Biochemist: The target is the laminin IV type A domain of mouse basement membrane-specific heparan sulfate proteoglycan core protein: AQVLGASEQPSQFSLSNAAGTHTTSEGVSSPAPGELSFSSFHNLLSEPYFWSLPASFRGDKVTSYGGELRFTVMQRPRPSSAPLHRQPLVVLQGNNIVLEHHASRDPSPGQPSNFIVPFQEQAWQRPDGQPATREHLLMALAGIDALLIQASYTQQPAESRLSGISMDVAVPENTGQDSAREVEQ

The starting binder is a nanobody: EVQLVESGGGVVQPGGSLRLSCAASGFTFSKKAMSWVRQAPGKGPEWVSSISKGKDITLYADSVKGRFTISRDNSKNTLYLQMNSLRPEDTALYYCARDAMIGTPRPPYYSSQGTLVTVSS

Where do they meet?

Structural biologist: The site includes the target's N95–N96 loop, strand residues I97 and V98, and a helical stretch from E135 to A142 that leads toward D145. Binder A33 rests against N95, while K53 forms a backbone hydrogen bond with N95 and a salt bridge with D145. Binder S52, I57, L59 and I102 gather around target M139, and I102 also pairs its backbone with that of N96.

Numbering is sequential along each chain, with no antibody scheme. All structures and binding changes here are computed, and none is confirmed by measurement.

Biochemist: The first candidate carries S52→A, M101→K, G103→D and R106→S. How does it fare?

Structural biologist: It is predicted to improve binding and becomes the baseline. Binder G103 only grazes target R126, whereas D103 forms a salt bridge with it and a hydrogen bond to H136. Binder K101 gives up methionine's contacts with target I97 and V98, merely brushing N96. A52 stays against target M139, and binder position 106 has no stable contact either way. The new charge pair plausibly helps, but the pose shifts and no mutation is isolated.

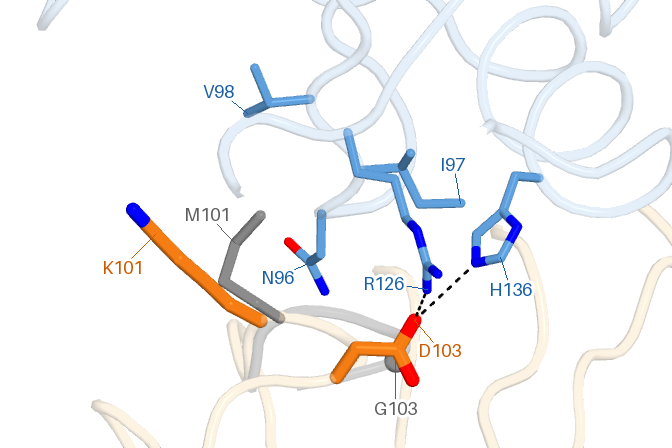
M101→K and G103→D are shown with target N96, I97, V98, R126 and H136, with old side chains gray, new ones orange and target residues blue. The close-ups each come from a single predicted structure, whose polar contacts are dashed; the description keeps to bonds found in a majority of the models.

Biochemist: What about K53→D with I102→L?

Structural biologist: That is a large predicted loss. In the baseline, binder K53 pairs with target D145, and I102 leans on target I97. The candidate cannot be placed reliably, so its contacts are unknown. Aspartate might repel D145, and leucine's different branching might fit poorly.

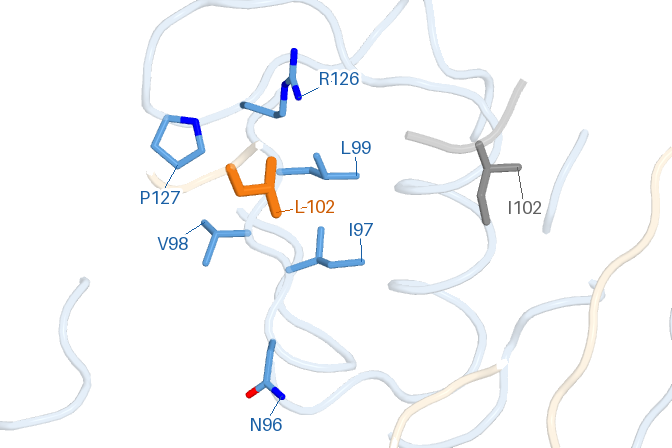
I102→L is shown near target N96, I97 and R126, with the old binder overlaid on the new pose.

Biochemist: And F29→V, K32→Y, A52→S and D56→G?

Structural biologist: They probably impair predicted binding, so the baseline stays. Binder positions 29, 32 and 56 make no lasting contact before or after. S52 keeps target M139 and adds N95, and binder K55 settles against target D60 and V62. However, binder I57 leaves M139 and L59 leaves H136, so thinner coverage of the helix may be the cost.

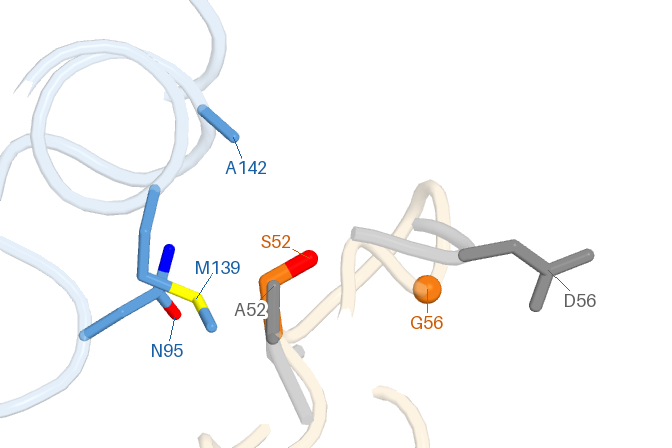
A52→S and D56→G are shown with target N95, M139 and A142.

Biochemist: Suppose A52→S comes with K53→R.

Structural biologist: The pair underperforms in silico. Serine retains alanine's contact with target M139. Arginine preserves lysine's interactions with target N95, G143 and D145, adding a hydrogen bond to the G143 backbone. Elsewhere, binder D56 gains a salt bridge to target R181 but approaches the like-charged E184. These contacts do not clearly explain the result.

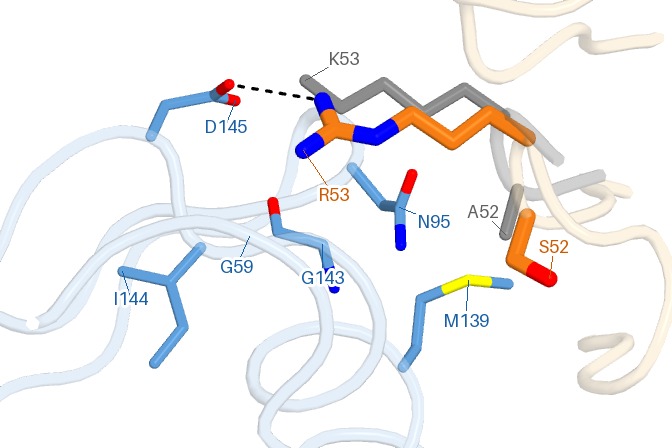
K53→R and A52→S are shown with target N95, M139, G143 and D145.

Biochemist: What happens with A33→H, A52→I, L59→N and I102→M?

Structural biologist: They are computed to be strongly unfavorable, and no dependable pose emerges. The baseline's small A33 and A52 sit against target N95 and M139, L59 covers target E135, H136 and M139, and I102 meets target I97. Larger residues may crowd the alanine sites, while asparagine offers less nonpolar surface than leucine, but the effects cannot be separated.

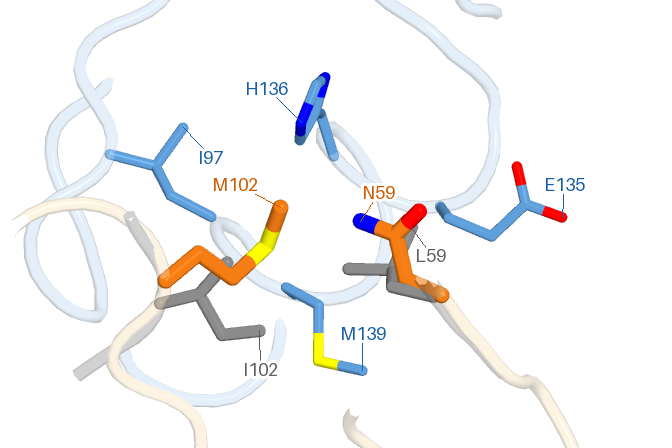
I102→M and L59→N are shown near target I97, E135, H136 and M139, with the old binder overlaid on the new pose.

Biochemist: How about restoring two starting residues, with A52→S and D103→G?

Structural biologist: This is predicted to impair binding severely. Binder position 52 still touches target M139, but glycine loses the salt bridge to R126 and the hydrogen bond to H136. New contacts with target S179 and E182 apparently do not compensate. That suggests binder D103 matters, although serine may share the blame.

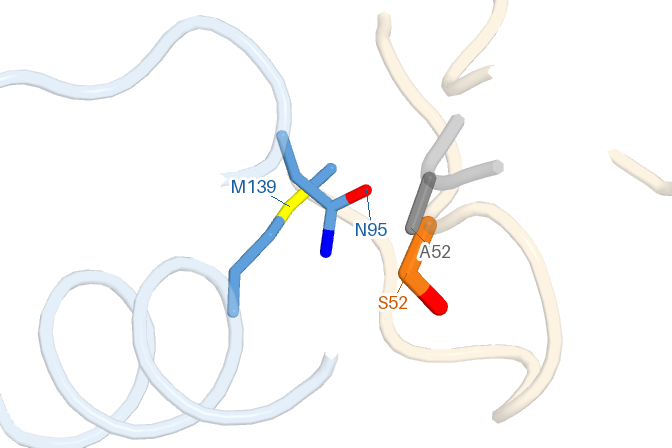
A52→S is shown with target N95 and M139.

Biochemist: And A52→S with K101→T?

Structural biologist: A large predicted loss follows. Beforehand, binder A52 contacts target M139 and K101 only skims N96; afterward, the binder's placement is uncertain. Those modest contacts explain little, though a beta-branched threonine could alter the binder's loop.

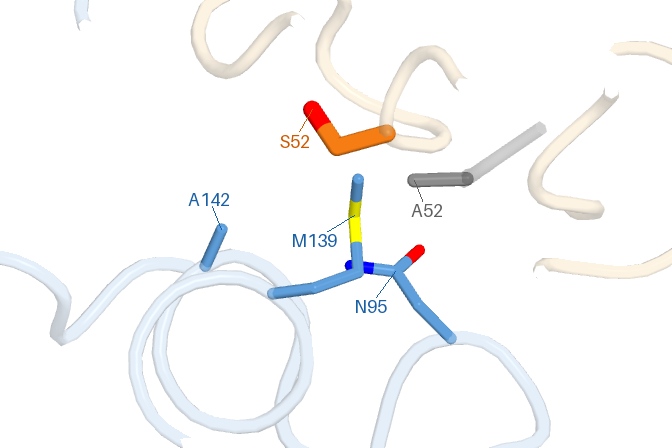
A52→S is shown with target N95, M139 and A142.

Biochemist: What do K53→R and K55→R do together?

Structural biologist: They outperform the baseline in silico, and both are carried forward. Binder R53 keeps lysine's contacts and adds hydrogen bonds to the backbones of target G143 and I144. Binder R55 retains the salt bridge to target D60 and now lies against D60, V62 and A142. Arginine's broad guanidinium group offers more donors and surface at the same charge, which seems to suit this acidic region. Since K53→R also appears in a predicted loss, the benefit may depend on its partner.

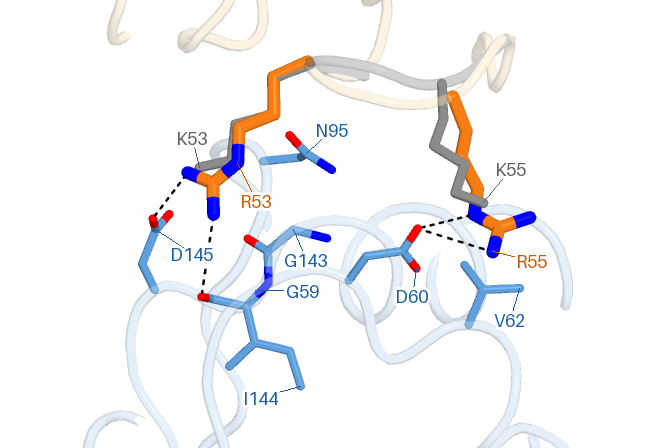
K53→R and K55→R are shown with target D60, V62, N95, G143, I144 and D145.

Biochemist: From that baseline, what about A33→T and I102→H?

Structural biologist: The combination is computed to be unfavorable. T33 stays against target N95 and adds a hydrogen bond. H102 keeps target I97 and makes a backbone bond with N96, but trades M139 for H136. Binder L59 also loses M139, and binder R98 loses its bond to N96. The added polar bonds may not repay the reduced hydrophobic contact with methionine.

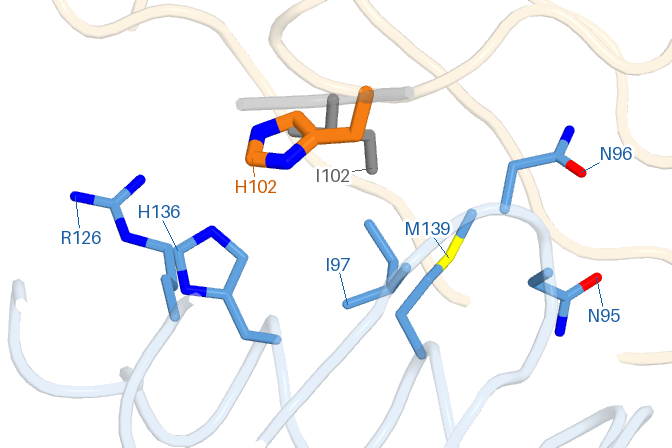
I102→H is shown with target N96, I97, H136 and M139.

Biochemist: How does I51→L with R53→S compare?

Structural biologist: It gives a predicted loss. Either residue at binder position 51 only brushes target M139. Serine at 53 hardly reaches target N95 and gives up arginine's network with G143, I144 and D145. Losing that long, positive side chain is the likelier cause.

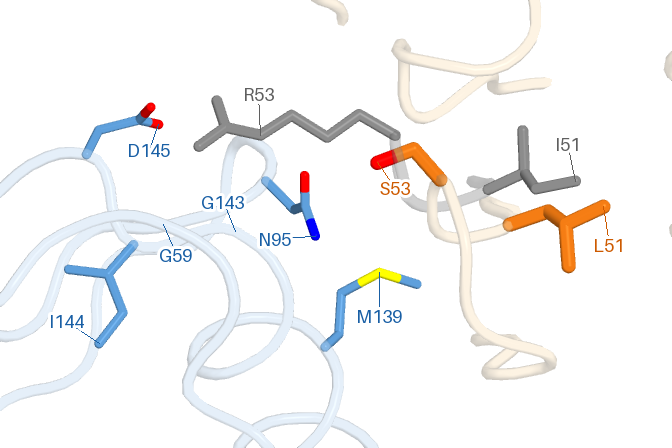
R53→S and I51→L are shown with target N95, M139, G143, I144 and D145.

Biochemist: And A33→E with L59→S?

Structural biologist: That candidate underperforms badly in silico, without a trustworthy pose. Glutamate puts bulk and charge where alanine meets target N95. Serine is probably too short and polar to replace leucine across target I97, E135, H136 and M139. Either could be responsible.

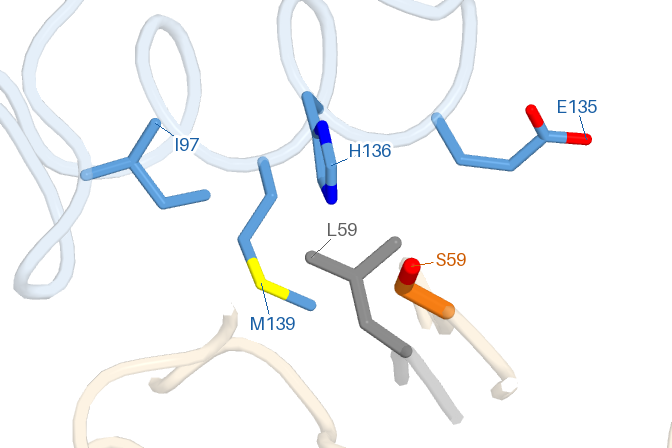
L59→S is shown with target I97, E135, H136 and M139.

Biochemist: What comes of K31→D and A100→L?

Structural biologist: They bring a predicted gain, and both join the baseline. Binder position 31 has no persistent contact with either residue, and position 100 still only grazes target N96. Elsewhere, binder S50 gains target M139 and T104 gains P127, while binder R98 loses its bond to N96. The mutated residues' contacts do not explain the gain, which may be indirect.

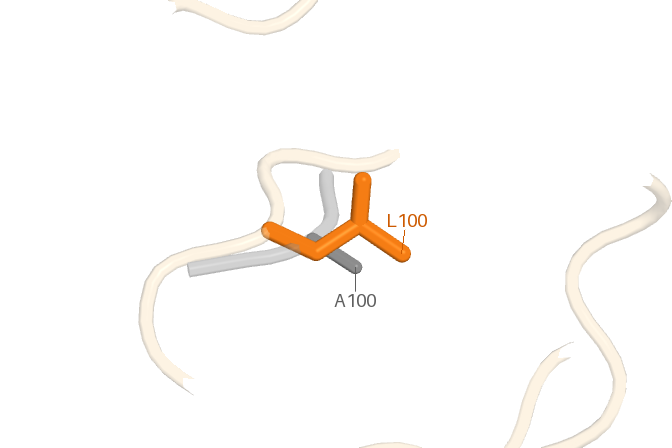
A100→L is shown, with no target residue close enough to draw.

Biochemist: How do A33→V and R55→L fare?

Structural biologist: They are predicted to impair binding sharply. Valine touches target N96 as well as N95, but leucine loses all of arginine's contacts with target D60, V62 and A142. Binder S50 also leaves M139, although I102 gains it. The missing salt bridge is a plausible cause, though valine's bulk may contribute.

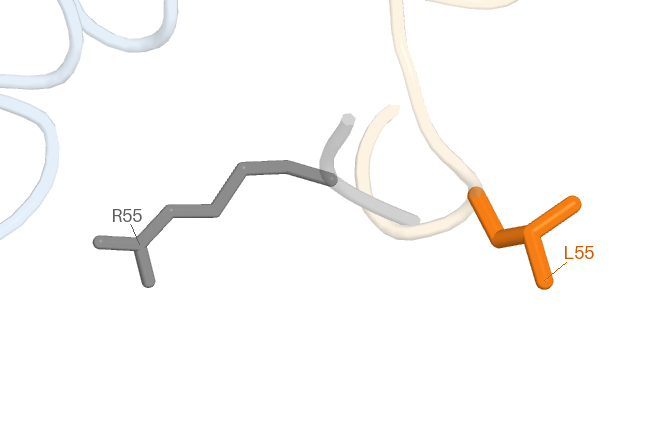
R55→L is shown with the old binder overlaid on the new pose and no target residue close enough to draw.

Biochemist: What about A33→H, R55→L, T58→H and L59→Q?

Structural biologist: The set is computed to be highly unfavorable, with no convincing placement. Binder T58 scarcely touches target E135 in the baseline, but the other three engage target N95, D60 and the helix around M139. Several supports are probably disturbed at once.

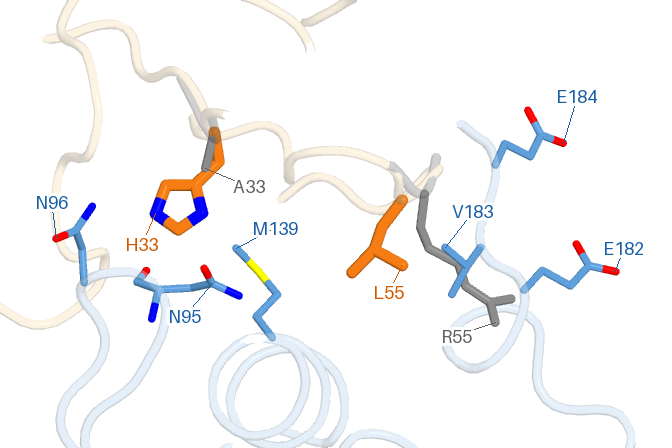
R55→L and A33→H are shown near target N95, N96, M139 and E184, with the old binder overlaid on the new pose.

Biochemist: And S50→W, A52→L, I57→L and L100→Y?

Structural biologist: The predicted loss is large, and the pose is unresolved. In the baseline, binder S50, A52 and I57 surround target M139, with I57 also touching L138, while L100 just reaches target N96. Tryptophan and leucine may overfill the space around the methionine.

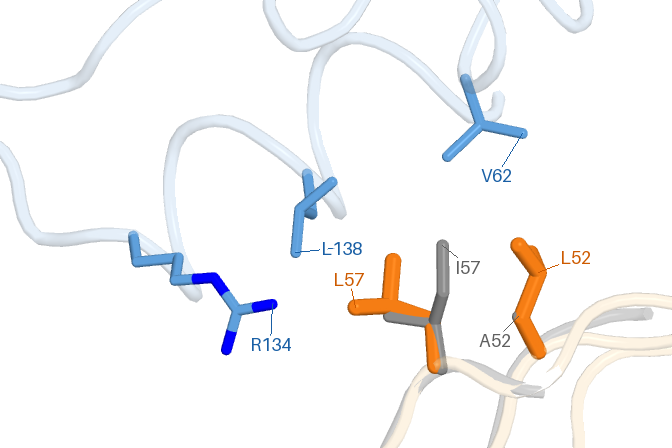
I57→L and A52→L are shown near target V62, R134 and L138, with the old binder overlaid on the new pose.

Biochemist: Which design comes out best overall?

Structural biologist: The one carrying K31→D, S52→A, K53→R, K55→R, A100→L, M101→K, G103→D and R106→S. It far outperforms the start in silico, and its interface is predicted with confidence.

Its sequence is: EVQLVESGGGVVQPGGSLRLSCAASGFTFSDKAMSWVRQAPGKGPEWVSSIARGRDITLYADSVKGRFTISRDNSKNTLYLQMNSLRPEDTALYYCARDLKIDTPSPPYYSSQGTLVTVSS

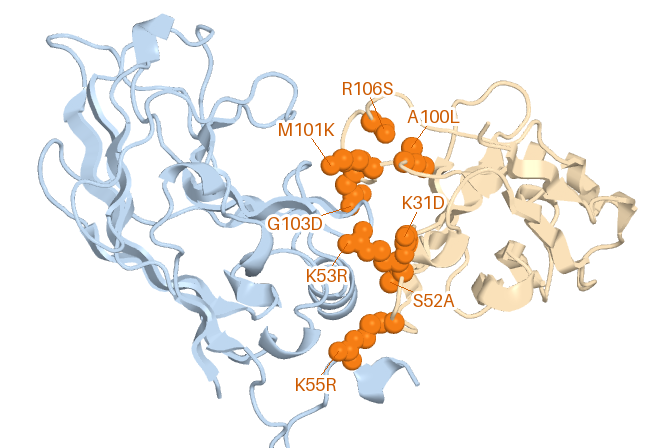
The final complex shows the target in pale blue and the binder in pale orange, with side chains that differ from the start as orange spheres.

Biochemist: So what does this target want from a binder?

Structural biologist: The predictions favor a largely hydrophobic patch flanked by complementary charges, though each position's role is inferred from grouped mutations. Around target M139 and its helix, they favor small binder residues at 50 and 52 and aliphatic ones at 57 and 59. Binder A33 suits target N95, and I102 suits I97 while bonding to the N96 backbone. For charge, they favor arginines at binder 53 and 55, facing target D145 and D60, and aspartate at 103, facing target R126. They argue against removing those charges, enlarging 33, 50 or 52, and making 59 or 102 polar.